The target is a tail assembly chaperone from Candidatus Desulfatibia profunda, and the sequence used here may represent just one domain of the protein.

Target sequence: MDIETISELIAEGALFDSRGFSIVKVTKDGISQSKKLPIKSTGVAEFQEKLSGKAPKPPRTFERIKKDSDEGRKMGLKHDQMMTVFDVTDDEYVNALEKHTQEFLWQIAIFALDLKWKKADGNEAKTFDEKKEVLKSNGITGHHIDKIYNDVILLTQFAEDRQDFLSKNS

Its binding site combines a strand and the loop that follows it with the faces of neighbouring helices, offering hydrophobic patches bordered by polar and acidic side chains. The binder is a helical minibinder of 72 residues.

Starting binder sequence: SADVKFSLVVNKFIAEKLSASYKSIAEKLEVLPEAREVFQQAAKDAGLPEEKAKRVIEVLLPAFKPELMMVN

The predicted pose of the binder on its target:
Amino acid sequence: MDIETISELIAEGALFDSRGFSIVKVTKDGISQSKKLPIKSTGVAEFQEKLSGKAPKPPRTFERIKKDSDEGRKMGLKHDQMMTVFDVTDDEYVNALEKHTQEFLWQIAIFALDLKWKKADGNEAKTFDEKKEVLKSNGITGHHIDKIYNDVILLTQFAEDRQDFLSKNS
Amino acid sequence: SADVKFSLVVNKFIAEKLSASYKSIAEKLEVLPEAREVFQQAAKDAGLPEEKAKRVIEVLLPAFKPELMMVN
């Protein structure tokens, strides 16, 4: 058995095909198996940008900053001034941002996994939560998601490097 | 208030340091240790309760990792 291929990204396909495999070692019911999971880089950069754009934003407030306050003196204010302040201490914002960051890797990995998503009952898994449960029920955990995410990013960089090489060798 | 004082420093840091054009992932990674120090000092100066400051800072810093994983 060739152990060297277990942790490697395998890029396959035609010259312009941004597909590959992520190899993860899964333990289920005490049995350890290597799984070769198909991944893609197509659309990943756009999806990541869209997902980042859904990041929670801090609430906007308007505060009068006095010129004689510590803040006003540090800013060199000549007059009291109304300023926009984005409250990064707001509990609802902080909680929402934490959740967004924690799920970010799962969302990218699930988007890039090129699987036929079937639930245990045989029906198609369609939502993020359903697909996450399909992965968990098959022994995929956070460290596998970290591996898959990193392989997807490398595949994306590999595809871009190949495209850059082709465009510059004209 | 303490929330306003702290948020003003963080807002300014983001506007000046994290919104600046960075040429490489390495330059973005150099900002993270500076951000931690700046935010910790801002929380002390503002009088933000230590437990709240720790939570807010620990949530804010990792939010930049998605940008570090994209090739630009």

At the outset, the binder's first helix lies along the target's Val85 to Thr89 stretch and reaches Glu63 and Glu71. Its third helix runs across the target's Val94, Leu97, Glu98 and Phe104.

Nothing here is measured: the structures are computed, and the effect of each mutation is inferred from how favorable the predicted interface looks. Each variant is made from the best design so far, called the parent sequence, and compared with it. Mutated positions always belong to the binder.

## Variant 1: Lys23 to Asp and Pro33 to Ala

When it comes to Lys23 to Asp together with Pro33 to Ala, predicted binding to the target gets much better. Neither original residue has a steady target contact. Afterwards, Asp23, in a loop, only grazes the target's Phe158, and Ala33, in the second helix, still makes no contact.

The gains lie elsewhere. The binder's Ile25 now packs against the target's Leu154 and Gln157, and its Met69 against Ile153, although its Ser7 gives up a hydrogen bond to Asp87. Alanine suits a helix better than proline does, so the second helix may settle more readily against the target, but the two mutations cannot be credited separately. Both are carried forward in the new parent sequence.

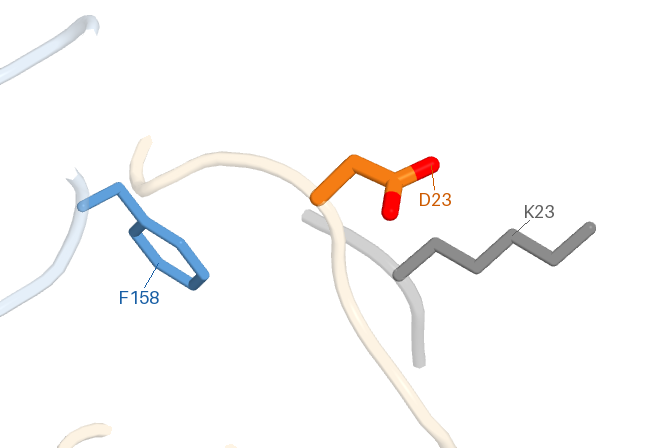
Lys23 to Asp beside the target's Phe158, with the old side chain in gray, the new one in orange and target residues in blue. These views use one predicted model apiece and draw its polar contacts as dashes; the discussion ignores those that don't recur across predictions.

## Variant 2: Lys52 to Asn and Arg55 to Gln

Scoring Lys52 to Asn with Arg55 to Gln suggests much poorer predicted binding. Both positions are in the third helix. In the parent sequence, Lys52 just brushes the target's Thr89, while Arg55 packs on Val94, hydrogen-bonds to Asn95 and forms a salt bridge with Glu98.

Neither replacement keeps a steady contact. The binder shifts, and its Asp3 and Ile25 lose their packing on the target's Thr89 and Leu154, respectively. Glutamine lacks arginine's reach and charge, which makes position 55 the likelier cause, though it is not tested alone.

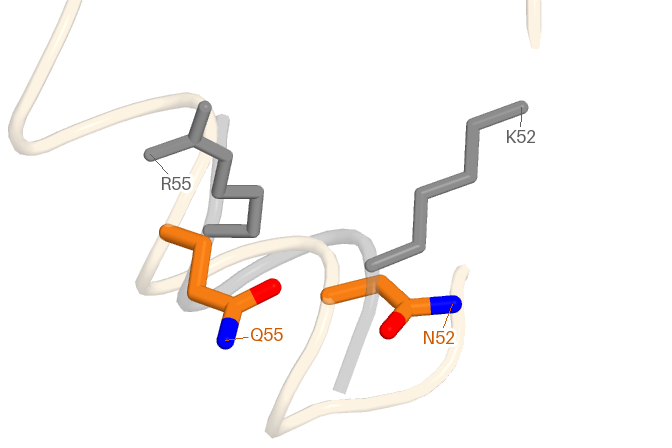
Arg55 to Gln and Lys52 to Asn, with the old binder overlaid on the new pose and no target residue near enough to be drawn.

## Variant 3: Val71 to Ala

Predicted binding by the Val71 to Ala variant resembles that of the parent sequence. Val71 sits in the binder's tail and only skims the target's Gln157. Alanine loses that touch, while the neighbouring Met70 picks up packing on the target's Glu49. So marginal a side chain apparently contributes little, and the parent sequence is retained.

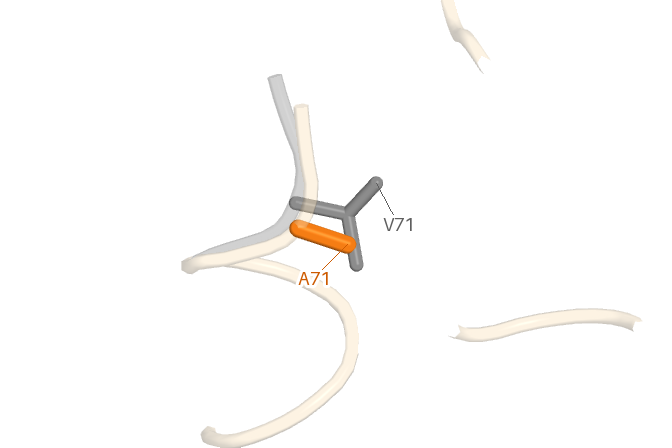
Val71 to Ala, with no target residue close enough to appear.

## Variant 4: Ser24 to Val and Lys65 to Met

Should Ser24 to Val and Lys65 to Met be adopted, the target is expected to be held more weakly. Ser24, in a loop, lightly touches the target's Phe158 and Asp161, whereas valine packs against Glu160, a charged partner for a nonpolar side chain. In the third helix, Lys65 donates a hydrogen bond to the target's Asn150, which methionine cannot do.

The binder's Met69 also moves from Ile153 to Thr101 and Leu105 on the target, and its Val56 and Met70 lose their packing on Thr89 and Gln48. The missing hydrogen bond is a plausible cost, but either mutation could be responsible.

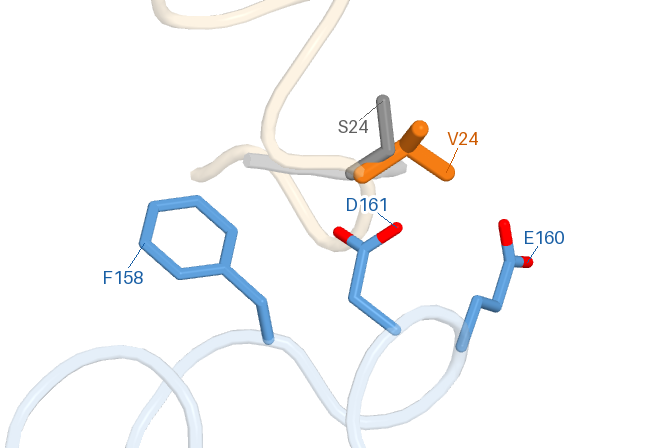
Ser24 to Val near the target's Phe158, Glu160 and Asp161.

## Variant 5: Phe6 to Leu

Relative to the parent sequence, Phe6 to Leu weakens the predicted association with the target. From the first helix, the phenylalanine ring covers the target's Val88 and Thr89. Leucine makes only glancing contact with Thr89, and the binder's Asp3 loses its hydrogen bond to that residue.

New contacts elsewhere, including a restored bond from the binder's Ser7 to the target's Asp87, do not compensate. Hydrophobicity alone seems insufficient here, probably because leucine lacks the breadth of a ring.

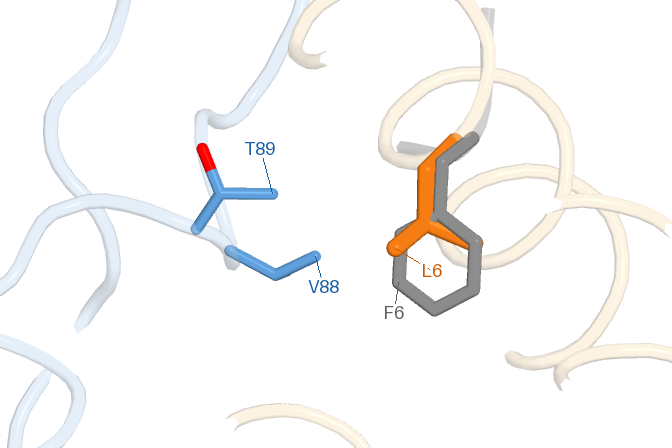
Phe6 to Leu beside the target's Val88 and Thr89.

## Variant 6: Phe6 to Trp and Lys52 to Arg

With Phe6 to Trp and Lys52 to Arg, modelled binding gets much worse. Locally, little seems amiss: tryptophan packs on the target's Val88 and Thr89 as phenylalanine does, and Arg52 turns a faint touch on Thr89 into a hydrogen bond with its backbone.

However, the binder as a whole shifts. Its Val56 moves from the target's Thr89 to Val94, its Leu60 leaves Val88, and its Lys65 loses the bond to Asn150. The displacement may cost more than the new bond returns, though this variant cannot show which mutation drives it.

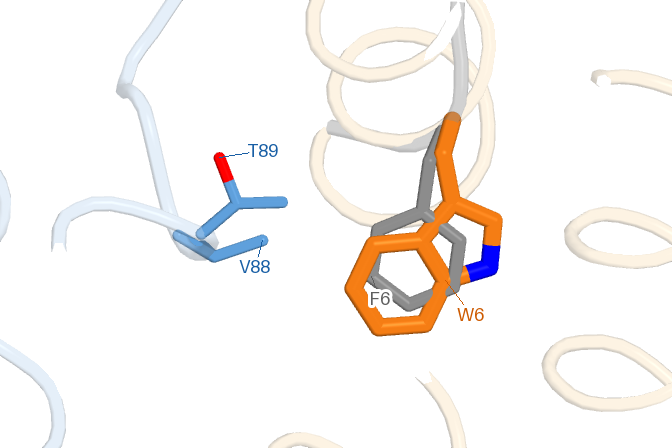
Phe6 to Trp against the target's Val88 and Thr89.

## Variant 7: Phe6 to Ile

Evaluating Phe6 to Ile points to much poorer predicted binding. Like leucine, isoleucine gives up the packing on the target's Val88 and scarcely reaches Thr89. Farther away, the binder's Ile25 loses contact with the target's Gln157. A compact side chain that branches near the backbone seems even less able to stand in for an aromatic ring.

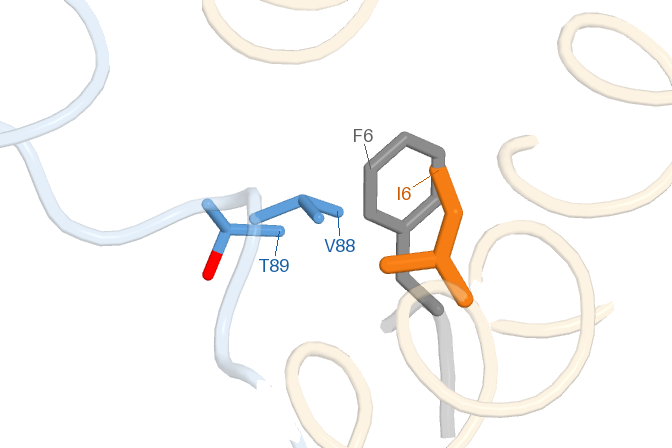
Phe6 to Ile next to the target's Val88 and Thr89.

## Variant 8: Asp23 to Glu

Computed binding by the Asp23 to Glu variant trails that of the parent sequence. Aspartate only brushes the target's Phe158, while the longer glutamate also grazes Ala159, Glu160 and Asp161. The binder's Val56 loses its packing on the target's Thr89. Extra reach may simply bring a negative charge closer to acidic target residues without adding any firm contact.

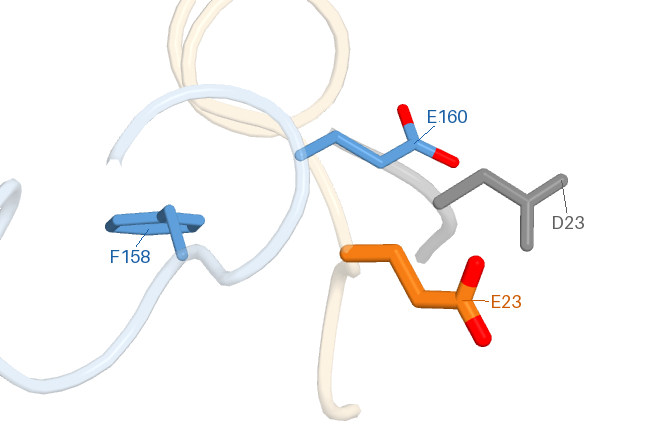
Asp23 to Glu near the target's Phe158 and Glu160.

## Variant 9: Lys5 to Arg

If Lys5 to Arg is adopted, the target is predicted to be held about as tightly as before. Lys5, in the first helix, packs on the target's Glu71, and arginine keeps that packing while adding a salt bridge. Ion pairs at a protein surface compete with water, which may explain why this one brings no clear benefit. The mutation is not carried forward.

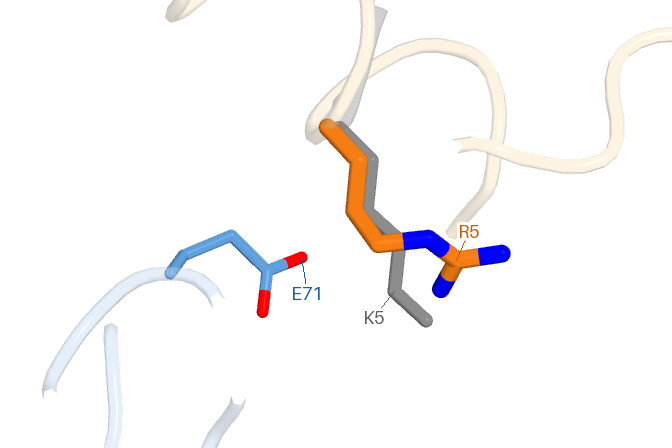
Lys5 to Arg beside the target's Glu71.

## Variant 10: Arg55 to Lys and Met70 to Gln

Compared with the parent sequence, Arg55 to Lys with Met70 to Gln loosens the modelled association. Lysine preserves the packing on the target's Val94 and the salt bridge with Glu98, but loses the hydrogen bond to Asn95. Arginine's forked tip can serve several partners more easily than a single amino group can.

At the end of the third helix, Met70 packs on the target's Gln48 and Ser52, whereas glutamine only skims Gln48 and Gln157. The binder's Val56 also leaves the target's Thr89. Both mutations give something up, so the loss cannot be assigned to one.

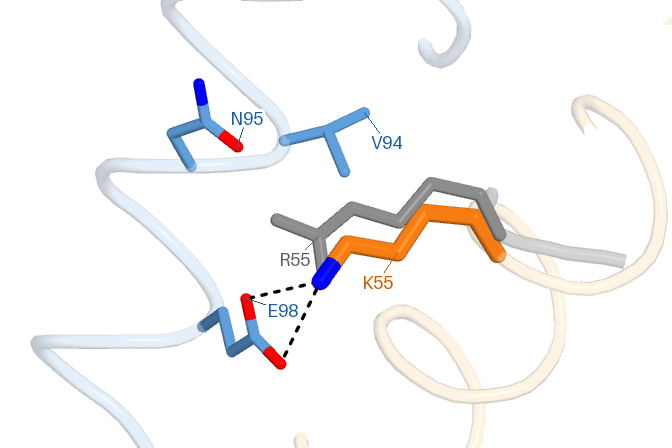
Arg55 to Lys among the target's Val94, Asn95 and Glu98.

## Variant 11: Val59 to Pro and Met70 to Phe

As for Val59 to Pro with Met70 to Phe, predicted binding gets much worse. Val59, in the third helix, nestles against the target's Val94, Leu97 and Glu98. Proline keeps the latter two and gains a backbone hydrogen bond to Thr101, but loses Val94. Phe70 finds no steady contact in place of methionine's packing on Gln48 and Ser52.

The binder shifts, separating its Ile25, Lys65 and Pro66 from the target's Gln157, Asn150 and Phe104, respectively. Proline may distort the helix, and a rigid ring may fit poorly where flexible methionine lay.

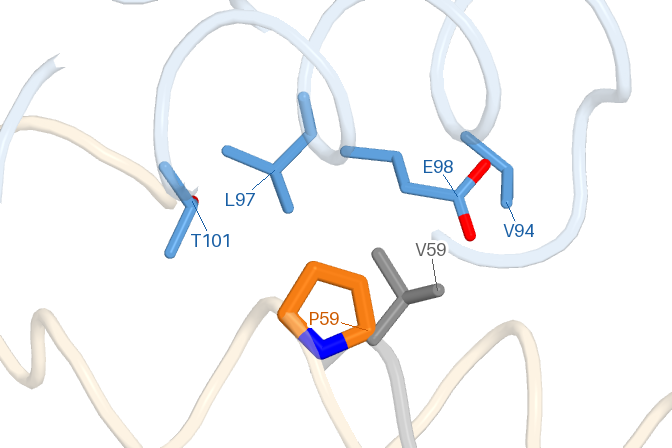
Val59 to Pro near the target's Val94, Leu97, Glu98 and Thr101.

## Variant 12: Asp3 to Glu and Val59 to Ala

Assessing Asp3 to Glu with Val59 to Ala suggests much weaker binding in the model. Asp3, in the first helix, packs on and hydrogen-bonds to the target's Thr89, while lying near the similarly charged Asp87. Glutamate escapes that repulsion and keeps the packing, but forfeits the bond. Ala59 reaches only Leu97, leaving the target's Val94 and Glu98.

The binder's Lys52 gains a salt bridge with the target's Asp91 and a bond to the Thr89 backbone, while its Met70 leaves Gln48. The new polar contacts apparently cannot offset the thinner packing and lost hydrogen bond.

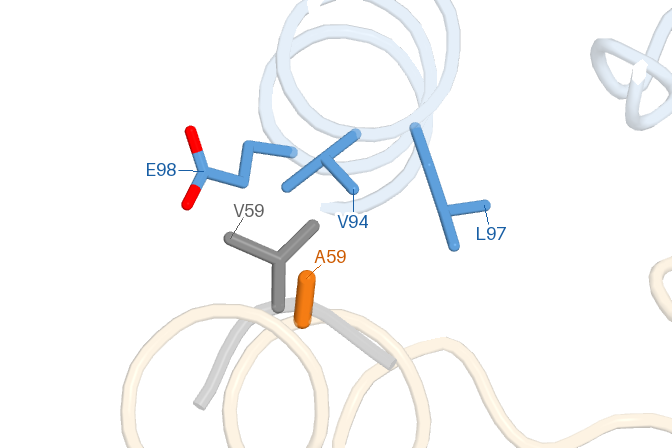
Val59 to Ala facing the target's Val94, Leu97 and Glu98.

## Variant 13: Val59 to Ile and Ala63 to Ser

Predicted binding by the variant carrying Val59 to Ile and Ala63 to Ser falls short of the parent sequence's. Isoleucine keeps all of valine's partners. One helical turn along, Ala63 packs on the target's Leu97, whereas serine leaves it and only brushes Tyr149 and Asn150.

The binder's Pro62 and Phe64 gain packing, but its Ile25, Val56 and Lys65 lose contacts with the target's Gln157, Thr89 and Asn150. A hydroxyl may be unwelcome beside Leu97, or the bulkier isoleucine may nudge the helix.

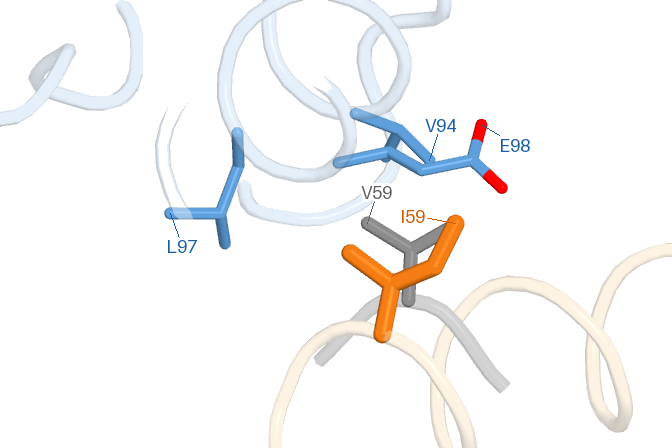
Val59 to Ile against the target's Val94, Leu97 and Glu98.

## Variant 14: Met69 to Leu

Should Met69 to Leu be adopted, a weaker hold on the target is expected. Both residues, late in the third helix, pack on the target's Ile153 and make a backbone hydrogen bond to Gln157. The contacts therefore do not explain the decline, although unbranched methionine may adapt better to the surface.

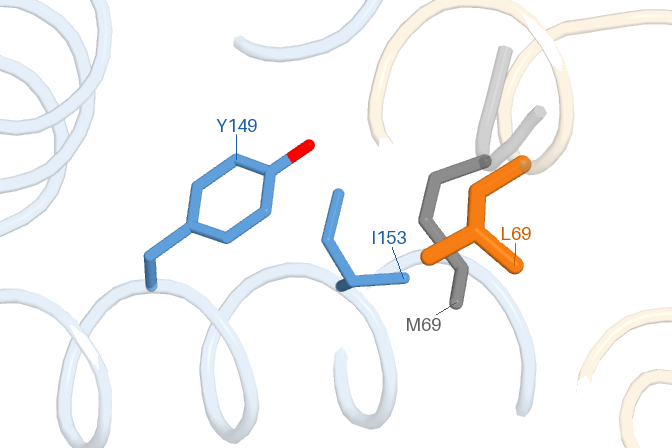
Met69 to Leu beside the target's Tyr149 and Ile153.

## Variant 15: Pro66 to Val

Relative to the parent sequence, Pro66 to Val strengthens the predicted association. Proline and valine both pack on the target's Phe104, so no new partner accounts for the gain. Valine restores the backbone NH that proline lacks, and may steady the third helix or fit the aromatic ring more closely. The mutation is carried forward in the new parent sequence.

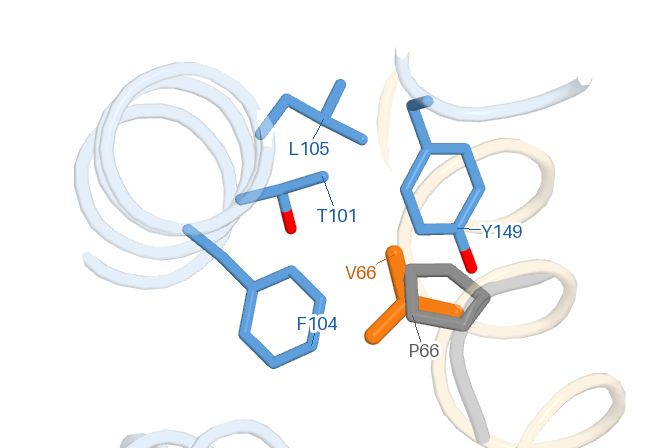
Pro66 to Val among the target's Thr101, Phe104, Leu105 and Tyr149.

## Variant 16: Phe6 to Trp

When it comes to Phe6 to Trp alone, predicted binding stays about where it was. Tryptophan maintains the packing on the target's Val88 and Thr89, and the binder's Val56 adds contact with Val94. Either aromatic ring seems able to cover this patch, and the parent sequence keeps phenylalanine.

This casts suspicion on Lys52 to Arg, or its pairing with tryptophan, in variant 6. The inference is tentative because the parent sequence has since gained Val66.

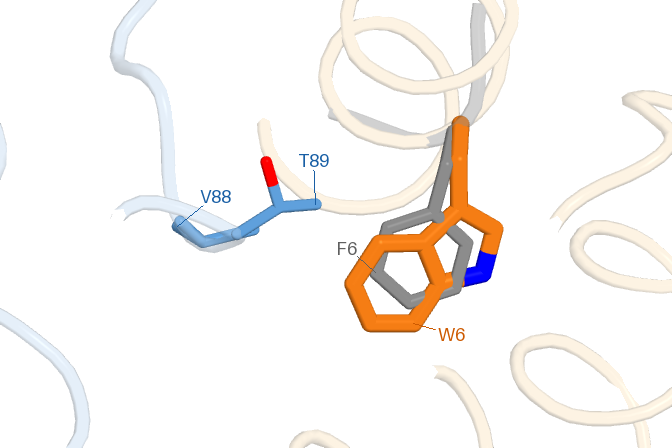
Phe6 to Trp alongside the target's Val88 and Thr89.

## The resulting design

The best design overall is variant 15, which combines Lys23 to Asp, Pro33 to Ala and Pro66 to Val. It is predicted to bind far better than the starting design, and its modelled interface is a confident one.

Final binder sequence: SADVKFSLVVNKFIAEKLSASYDSIAEKLEVLAEAREVFQQAAKDAGLPEEKAKRVIEVLLPAFKVELMMVN

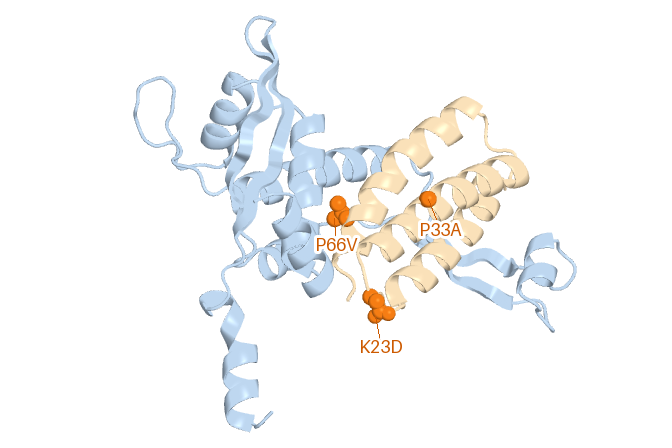
The whole final complex, with the target in pale blue, the binder in pale orange and the side chains that differ from the start as orange spheres.

## What this target wants from a binder

On the binder's first helix, the predictions favor an aromatic ring at position 6 over the target's Val88 and Thr89, and disfavor leucine or isoleucine there. Asp3, Ser7 and Asn11 supply hydrogen bonds to the same stretch of target, while position 5 accepts lysine or arginine beside Glu71.

On the third helix, they favor valine over proline at position 66 against the target's Phe104, and methionine over leucine at 69 against Ile153. Paired mutations give less direct support for keeping Arg55 at the target's Asn95 and Glu98, compact nonpolar Val59 and Ala63 at Leu97, Lys65 at Asn150, and Met70 at Gln48 and Ser52.

The second helix contributes through Ile25 and Lys28, which meet the target's surface around Gln157 and Phe158. Here the predictions favor Asp23 and Ala33 as a pair, and disfavor lengthening position 23 to glutamate near the target's acidic residues. Throughout, they argue against proline at the helical positions tested, and against trading established packing for an extra hydrogen bond or salt bridge.